Researcher: The target is an arsenate reductase-like protein from Oceanithermus: MPTVNFYCKKTCKSCQKAQRWLDERGVDYRFIDYTKQLPPREVIEAALRERGAGALRKRHRRFKELKDAGPEVWLREVEADPNLLGRPILVWPDGRWVMGFGPDWEDLFA

The starting binder is an antibody Fv: VH: QVQLVQSGAEVKKPGASVKVSCKASGYTFTKYVIHWVRQAPGQGLEWMGYINPKNGKAKYNEKFKGKATMTSDTSASTAYMELSSLRSDDTAVYYCARAYGIFDKALLYWGQGTTVTVSS VL: DIVMTQSPSTLSASVGDRVTITCKASQSVLDLLAWYQQKPGKAPKLLISDANNLQSGVPSRFSGSGSGTEFTLTISSLQPDDFATYFCQQENKLPLTFGQGTKLEIK

Backbone model:
Amino acid sequence: MPTVNFYCKKTCKSCQKAQRWLDERGVDYRFIDYTKQLPPREVIEAALRERGAGALRKRHRRFKELKDAGPEVWLREVEADPNLLGRPILVWPDGRWVMGFGPDWEDLFA
Amino acid sequence: QVQLVQSGAEVKKPGASVKVSCKASGYTFTKYVIHWVRQAPGQGLEWMGYINPKNGKAKYNEKFKGKATMTSDTSASTAYMELSSLRSDDTAVYYCARAYGIFDKALLYWGQGTTVTVSS
Amino acid sequence: DIVMTQSPSTLSASVGDRVTITCKASQSVLDLLAWYQQKPGKAPKLLISDANNLQSGVPSRFSGSGSGTEFTLTISSLQPDDFATYFCQQENKLPLTFGQGTKLEIK
Repeated sequence: MPTVNFYCKKTCKSCQKAQRWLDERGVDYRFIDYTKQLPPREVIEAALRERGAGALRKRHRRFKELKDAGPEVWLREVEADPNLLGRPILVWPDGRWVMGFGPDWEDLFA
Repeated sequence: QVQLVQSGAEVKKPGASVKVSCKASGYTFTKYVIHWVRQAPGQGLEWMGYINPKNGKAKYNEKFKGKATMTSDTSASTAYMELSSLRSDDTAVYYCARAYGIFDKALLYWGQGTTVTVSS
Repeated sequence: DIVMTQSPSTLSASVGDRVTITCKASQSVLDLLAWYQQKPGKAPKLLISDANNLQSGVPSRFSGSGSGTEFTLTISSLQPDDFATYFCQQENKLPLTFGQGTKLEIK
């Protein structure tokens, strides 16, 4: 029964709805405010490698400035300002991770 | 365009059962739960529960446990609700409905309703 | 269960009037509150989700406000098409629960 870490932001309505969805399904999870505790660095690096600028929050005030900056700059900027990182991020104890909301969540916990 | 089309009206005697269908189209059926809502004549709306087509599990409003059984057939993209041991106060319109997103509980898409009349 | 109470139960108004319908929850539902319009013989139609999020295709004369335990639906200038029954629904916890309805009638 490994606990999944649910990295998101308390004030985000989508995060609140997803948390209720997880509760309703009886998923064993830990909520982590990613503005206070980022996901493991290796997860952030993997997300940036796989998605490029798509791992960043498109509505962030600096997104247009940073979208072409590259993975080394992105990692540094995320560590300086966690709000730049896309959310949510699910991280399992075995290192598997998923970024983003969507209908595919039904497949993750079935 | 998401569409929910329900089976036709039913007239039943007390003690019988009825199975209402809700055929879904315009989206991937297994990605969203199907809710059931009833409306007795001249009354408000009551949420009865939902069926999750992905895993076949239902969540029931406690009021309707033992009365309603919710199932689905993924090959037919169809949800079902069976009402057992019908009584006259089971007379109502029964709706199936779906939310916009999987995390939402506001019901955007509705079937046309199925009238079930229970009379002797 | 979260009890949703609407007021008034019946509202008489004229075309062009501004009307307000109130919905109270027995405990906080945050901003997770939907409004529906229903006409005789038809399924409910979602107007507003999340207290104030107007659904696509719903006229801008409809608006919602509130949070916590008190919510309002406002129609700024009533049109003939708006005479119907209105329901609120809390989106916060299962079982989902509806207000008893407000019938909006022509004066």

Where do they meet?

Modeller: The antibody covers a helical stretch of the target carrying Lys13, Gln16, Lys17, Arg20, Trp21 and Glu24, plus a neighbouring patch around Phe101, Pro103 and Glu106. Binder residues are marked HC for heavy chain or LC for light chain, and unmarked residues are the target's. Numbering is sequential along each chain. All structures and binding effects here are computed predictions, not measurements.

Researcher: The first step swaps HC Val33 to Tyr in CDR-H1 and LC Asp31 to Leu in CDR-L1. What happens?

Modeller: HC Val33 grazes Arg25, and LC Asp31 forms a salt bridge with Lys13. The pair outperforms the start in silico and becomes the parent, the design that further swaps build on. The pose shifts: LC Leu31 lies against Lys13 and Gln16, with a backbone hydrogen bond to the latter, while HC Tyr33 still only grazes Arg25. Leucine may suit the carbon stems of those polar side chains, though neither swap is isolated.

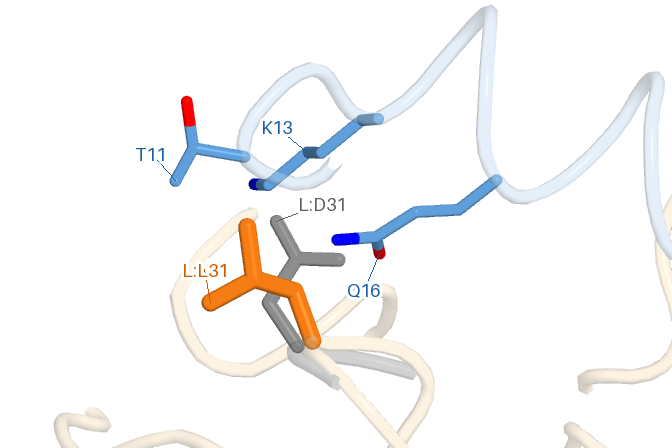
LC Asp31 to Leu near Lys13 and Gln16, with the old binder overlaid on the new pose, the old side chain gray, the new one orange and target residues blue. These views use one predicted model apiece and draw its polar contacts as dashes; the description keeps to bonds found in a majority of the models.

Researcher: What about LC Leu30 to Phe with LC Asn52 to Leu?

Modeller: LC Leu30 rests on Gln16, and LC Asn52, in CDR-L2, hydrogen-bonds to Lys13. Predicted affinity decreases, so the parent stays. The phenylalanine still meets Gln16, but LC Leu52 makes no lasting contact and LC Leu31 loses its packing. Removing a polar partner of Lys13 may contribute.

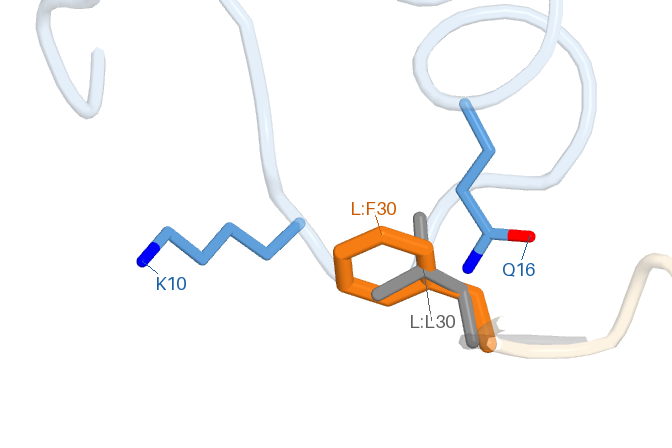
LC Leu30 to Phe beside the target's Lys10 and Gln16.

Researcher: And HC Phe103 to Asn, LC Leu32 to Phe and LC Asn92 to Tyr?

Modeller: HC Phe103, in CDR-H3, nestles against Trp21, Phe101, Gly102, Pro103 and Glu106, with a backbone hydrogen bond to Arg20. LC Leu32 touches Gln16, Lys17 and Arg20, and LC Asn92 brushes Arg20. This combination underperforms in silico. HC Asn103 retains only Phe101 and the backbone bond, LC Phe32 loses Arg20, and LC Tyr92 remains peripheral. Lost aromatic packing is a plausible cause.

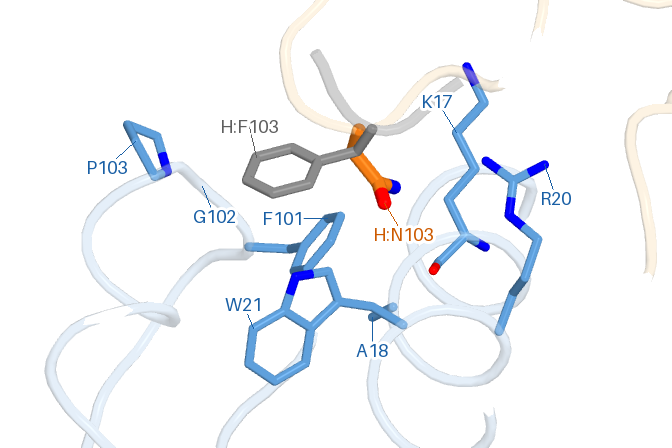
HC Phe103 to Asn among Arg20, Trp21, Phe101 and Pro103.

Researcher: How does HC Phe103 to Ser fare alongside LC Asn52 to Gln and LC Lys93 to Tyr?

Modeller: In the parent, the ring covers the Trp21 patch, LC Asn52 bonds to Lys13, and LC Lys93 in CDR-L3 scarcely reaches Asp23. Predicted affinity decreases sharply. No reliable pose emerges, so blaming the missing ring is only an inference.

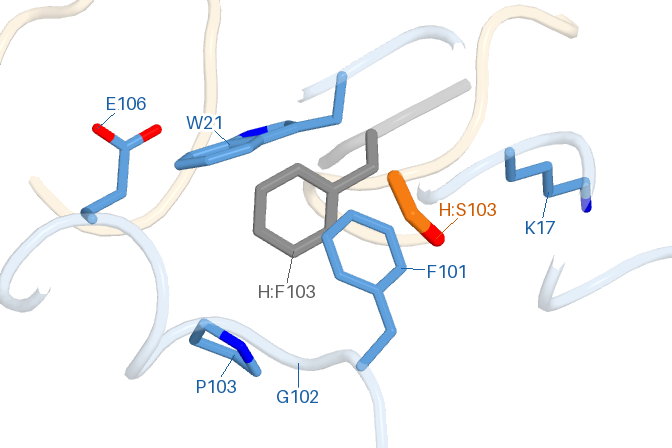
HC Phe103 to Ser, shown with Trp21, Phe101, Pro103 and Glu106.

Researcher: Next come LC Leu31 to Tyr, LC Asp50 to Trp and LC Glu91 to Asp.

Modeller: LC Leu31 contacts Lys13 and Gln16. LC Asp50 sits against Lys13, makes a backbone hydrogen bond with it and pairs with Lys17, while LC Glu91 has a backbone hydrogen bond to Arg20. The variant underperforms badly in silico and cannot be placed with confidence. Bulky rings may crowd the lysines, and an acidic partner is gone.

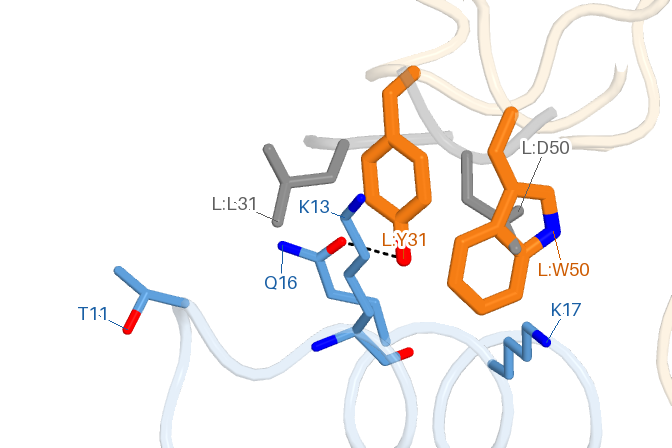
LC Leu31 to Tyr and LC Asp50 to Trp around Lys13, Gln16 and Lys17.

Researcher: What does LC Leu31 to His do alone?

Modeller: It replaces the leucine lying across Lys13 and Gln16, and brings a large decrease in predicted affinity. Histidine keeps Lys13 but loses Gln16, as does neighbouring LC Leu32. An aliphatic side chain seems to seat this loop better than the polar ring.

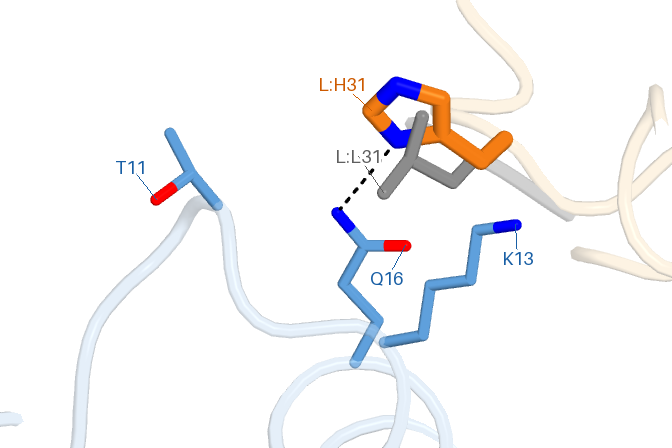
LC Leu31 to His with Thr11, Lys13 and Gln16.

Researcher: And HC Lys105 to Tyr, in CDR-H3?

Modeller: The lysine runs along Arg20 and forms a salt bridge with Glu24. Predicted affinity increases, making this the new parent. Tyrosine presses against both residues and hydrogen-bonds to Glu24. Its broad ring and hydroxyl apparently outweigh the loss of the salt bridge and of hydrogen bonds from HC Lys59 and HC Tyr100.

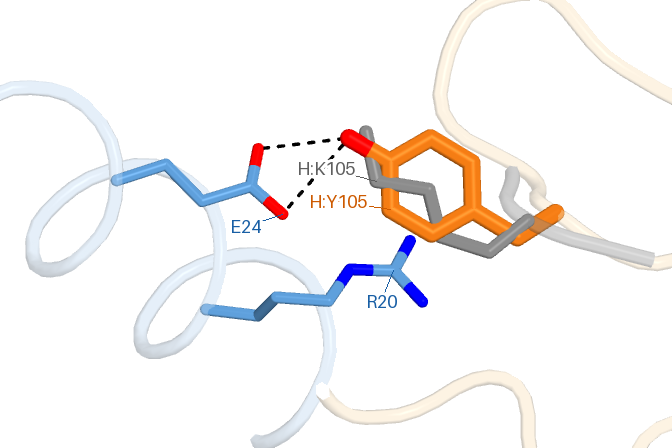
HC Lys105 to Tyr beside Arg20 and Glu24.

Researcher: What follows from HC Gly101 to Lys, LC Asn52 to Asp and LC Asn53 to Asp?

Modeller: HC Gly101 has no stable target contact, LC Asn52 hydrogen-bonds to Lys13, and LC Asn53 just reaches it. This step outperforms the parent in silico, and all three swaps carry forward. Both aspartates form salt bridges with Lys13, HC Ile102 gains packing against Pro103, and HC Lys101 finds no steady partner. Negative charge around Lys13 is the likeliest explanation, although the contributions cannot be separated.

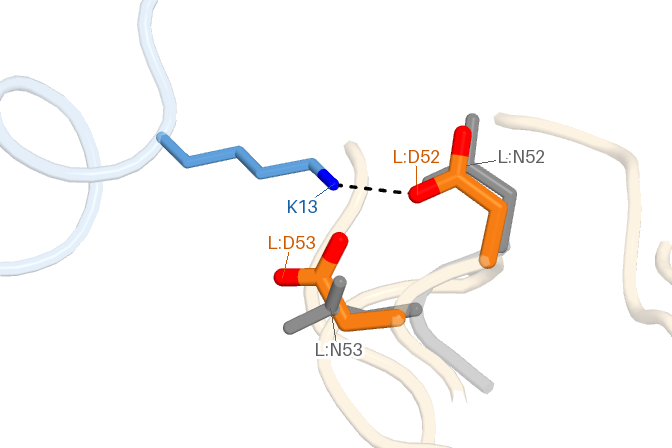
LC Asn52 to Asp and LC Asn53 to Asp near Lys13.

Researcher: From that parent, what about HC Tyr105 to Gln?

Modeller: The tyrosine spans Arg20 and Glu24, bonding to the latter. With glutamine, predicted affinity decreases. It still touches Arg20 but no longer engages Glu24, suggesting that a flexible amide cannot cover the same surface.

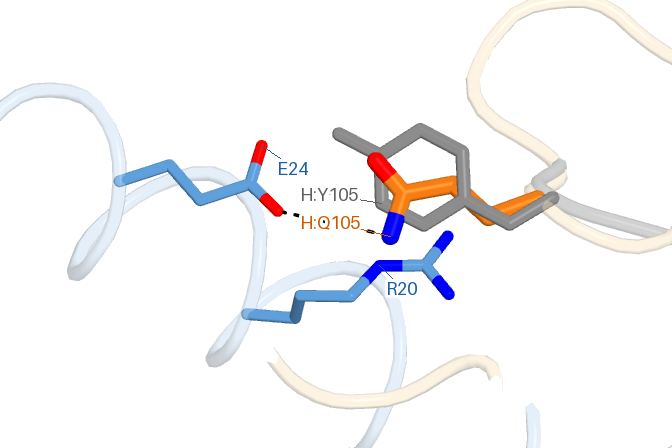
HC Tyr105 to Gln with Arg20 and Glu24.

Researcher: And HC Phe103 to Asn by itself?

Modeller: Here the ring contacts Trp21, Phe101, Pro103 and Glu106. The swap underperforms in silico. Asparagine preserves the backbone bond to Arg20 and touches Trp21 and Phe101, but gives up Pro103 and Glu106. A small polar group probably fills this largely nonpolar patch poorly.

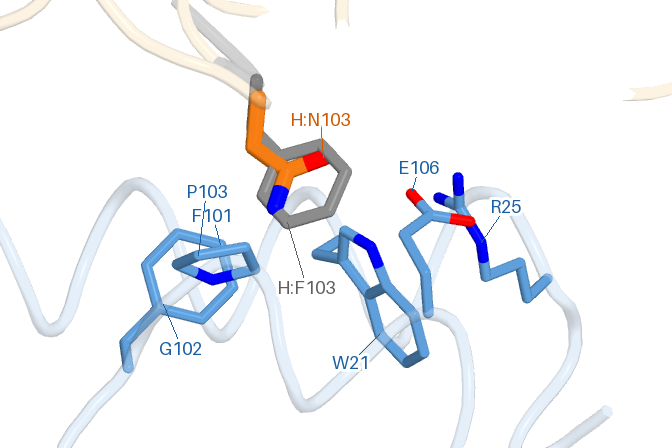
HC Phe103 to Asn amid Trp21, Phe101, Pro103 and Glu106.

Researcher: Suppose HC Ile102 to Lys accompanies HC Phe103 to Asn.

Modeller: HC Ile102 leans on Pro103, next to the ring's patch. Predicted affinity decreases relative to the parent. The lysine forms a salt bridge with Glu106, but HC Lys54 loses its own, and the asparagine again covers less. Exchanging one charge pair for another seems not to repay the lost packing.

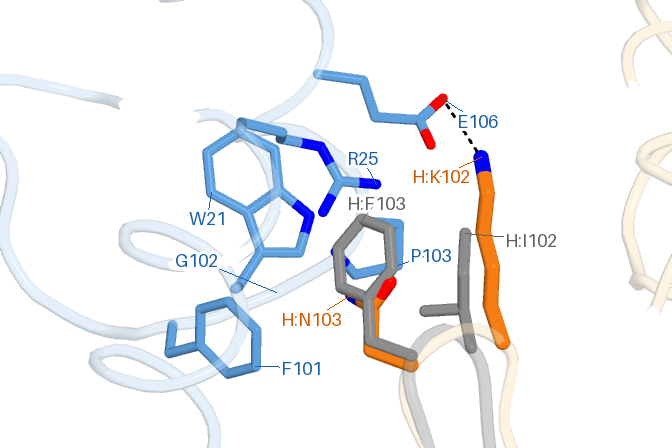
HC Ile102 to Lys and HC Phe103 to Asn near Trp21, Phe101, Pro103 and Glu106.

Researcher: What of HC Ile102 to Arg with LC Glu91 to Asp?

Modeller: The isoleucine touches Pro103, and the glutamate has its backbone bond to Arg20. In silico, the pair underperforms. Both contacts survive, and salt bridges appear from HC Arg102 to Glu106 and from LC Asp91 to Arg20. The contacts do not explain this result.

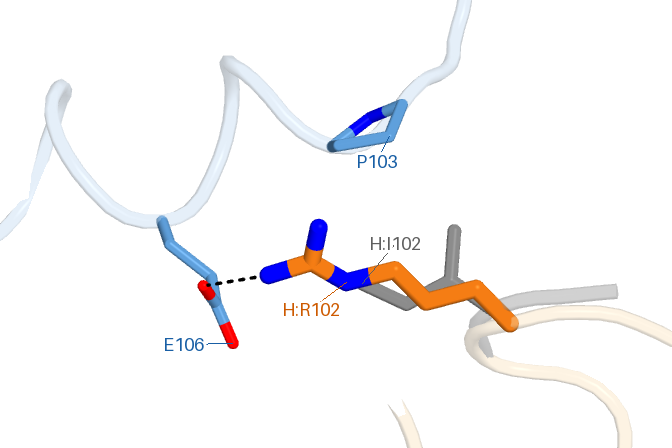
HC Ile102 to Arg beside Pro103 and Glu106.

Researcher: How about LC Asp50 to Phe?

Modeller: This CDR-L2 aspartate lies against Lys13 and pairs with Lys17. Predicted affinity decreases steeply. Phenylalanine touches both lysines and keeps the backbone bond to Lys13, but the salt bridge vanishes and LC Leu32 loses Lys17. Packing probably cannot substitute for negative charge here.

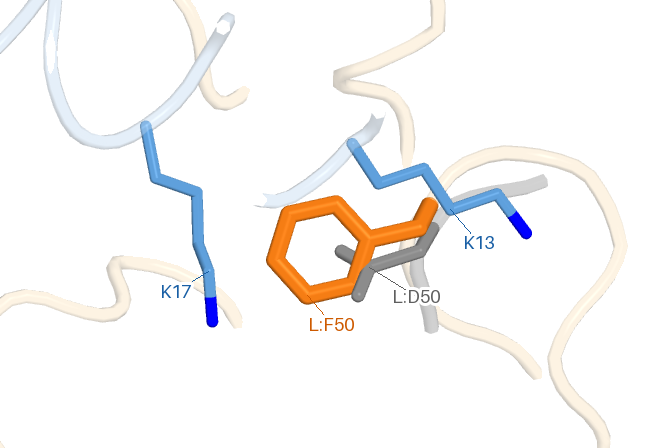
LC Asp50 to Phe with Lys13 and Lys17.

Researcher: And HC Tyr105 to Asn together with LC Asp53 to Asn?

Modeller: The tyrosine covers Arg20 and Glu24, while the aspartate pairs with Lys13. The design underperforms in silico by a wide margin. HC Asn105 hydrogen-bonds to Glu24 without the ring's packing, and LC Asn53 has no persistent contact. Both losses may count.

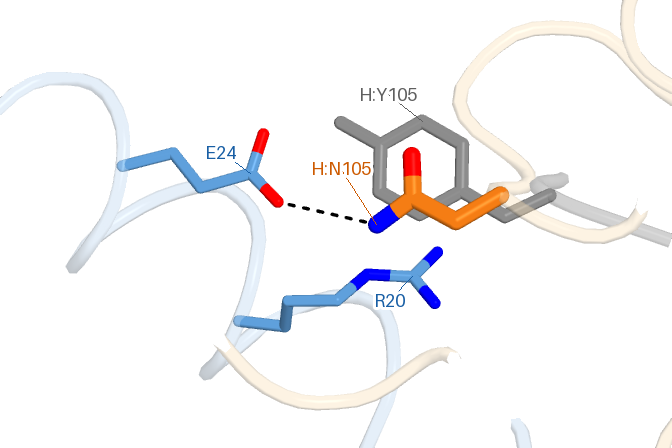
HC Tyr105 to Asn near Arg20 and Glu24.

Researcher: What happens with HC Phe103 to His, HC Asp104 to Ile and LC Asn92 to Asp?

Modeller: HC Phe103 occupies the Trp21 patch, HC Asp104 forms a salt bridge with Lys17, and LC Asn92 skims Arg20. There is a large decrease in predicted affinity, with no trustworthy pose to inspect. A more polar ring and a missing acid could both unsettle CDR-H3.

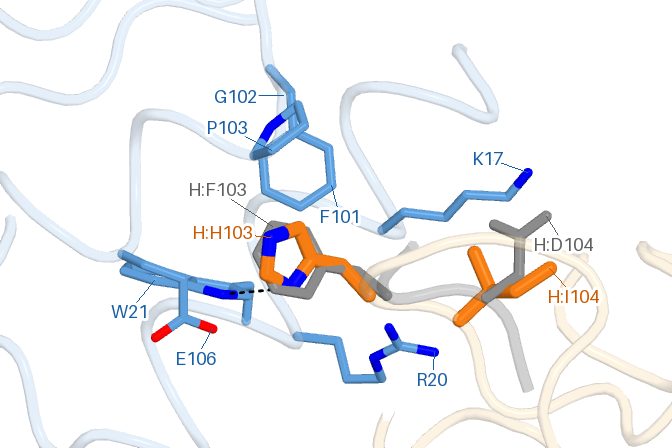
HC Phe103 to His and HC Asp104 to Ile among Lys17, Arg20, Trp21 and Phe101.

Researcher: Consider HC Asp104 to Gln, LC Leu32 to Thr and LC Asp53 to Glu.

Modeller: HC Asp104 pairs with Lys17, LC Leu32 rests on Gln16 and Lys17, and LC Asp53 pairs with Lys13. This set heavily underperforms the parent in silico. Its pose is uncertain, but Lys17 plausibly suffers from losing an acidic partner and a hydrophobic neighbour at once.

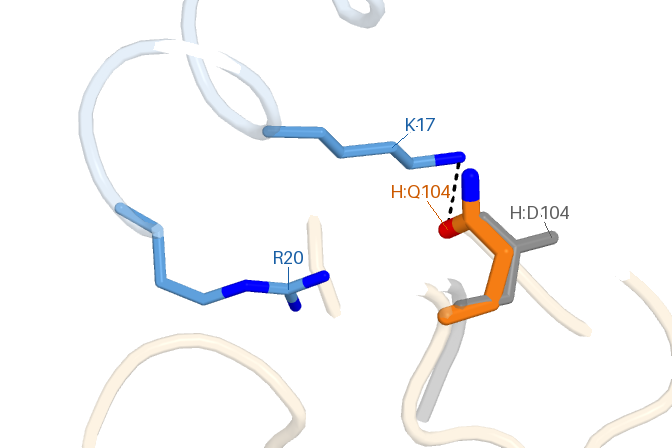
HC Asp104 to Gln beside Lys17 and Arg20.

Researcher: What about HC Phe103 to Tyr?

Modeller: Phenylalanine meets Trp21, Phe101, Pro103 and Glu106. Predicted affinity is essentially unchanged, and the parent is kept. Tyrosine retains most contacts and adds a hydrogen bond to Glu106, while its Pro103 packing and the HC Lys54 salt bridge disappear. The gains and losses may roughly cancel.

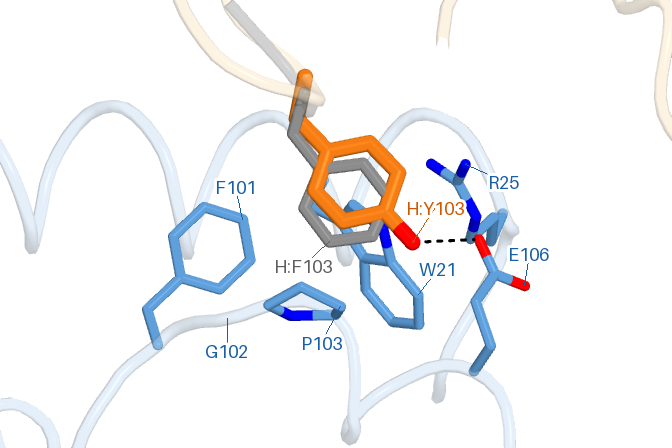
HC Phe103 to Tyr with Trp21, Phe101, Pro103 and Glu106.

Researcher: And HC Tyr105 to Leu with LC Asp50 to Tyr?

Modeller: HC Tyr105 engages Arg20 and Glu24, and LC Asp50 engages Lys13 and Lys17. Predicted affinity decreases greatly, and no dependable pose results. Leucine has no hydroxyl for Glu24 and tyrosine no charge for Lys17, so either could be responsible.

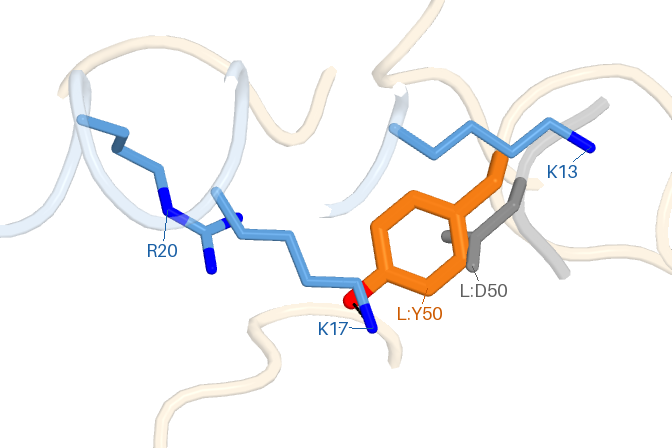
LC Asp50 to Tyr near Lys13, Lys17 and Arg20.

Researcher: Which design comes out best overall?

Modeller: The parent from the eighth step, which far outperforms the start in silico. It carries HC Val33 to Tyr, HC Gly101 to Lys, HC Lys105 to Tyr, LC Asp31 to Leu, LC Asn52 to Asp and LC Asn53 to Asp, and its interface is confidently modelled. Its sequence is: VH: QVQLVQSGAEVKKPGASVKVSCKASGYTFTKYYIHWVRQAPGQGLEWMGYINPKNGKAKYNEKFKGKATMTSDTSASTAYMELSSLRSDDTAVYYCARAYKIFDYALLYWGQGTTVTVSS VL: DIVMTQSPSTLSASVGDRVTITCKASQSVLLLLAWYQQKPGKAPKLLISDADDLQSGVPSRFSGSGSGTEFTLTISSLQPDDFATYFCQQENKLPLTFGQGTKLEIK

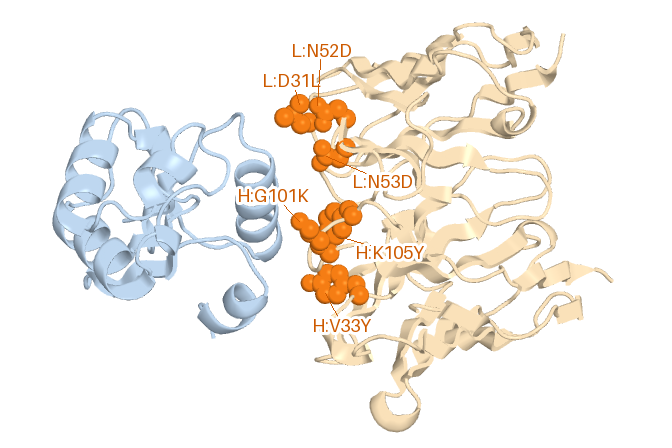
The whole final complex, with the target pale blue, the binder pale orange and side chains that differ from the start as orange spheres.

Researcher: So what does this target want from a binder?

Modeller: The predictions favor acids around its lysines: LC Asp50 and HC Asp104 for Lys17, and LC Asp52 and LC Asp53 for Lys13. The case is clearest for LC Asp50, since the others change only in combinations. Beside them, they favor aliphatic packing on Gln16 from the CDR-L1 leucines, especially LC Leu31.

In CDR-H3 they favor aromatic rings: phenylalanine or tyrosine at HC position 103 against Trp21 and Phe101, and tyrosine at HC position 105 across Arg20 and Glu24. They argue against small or flexible polar replacements for those rings, an aromatic at LC position 50 and histidine at LC position 31. Extra salt bridges are no guarantee either, as both designs with a basic residue at HC position 102 reach Glu106 yet underperform in silico.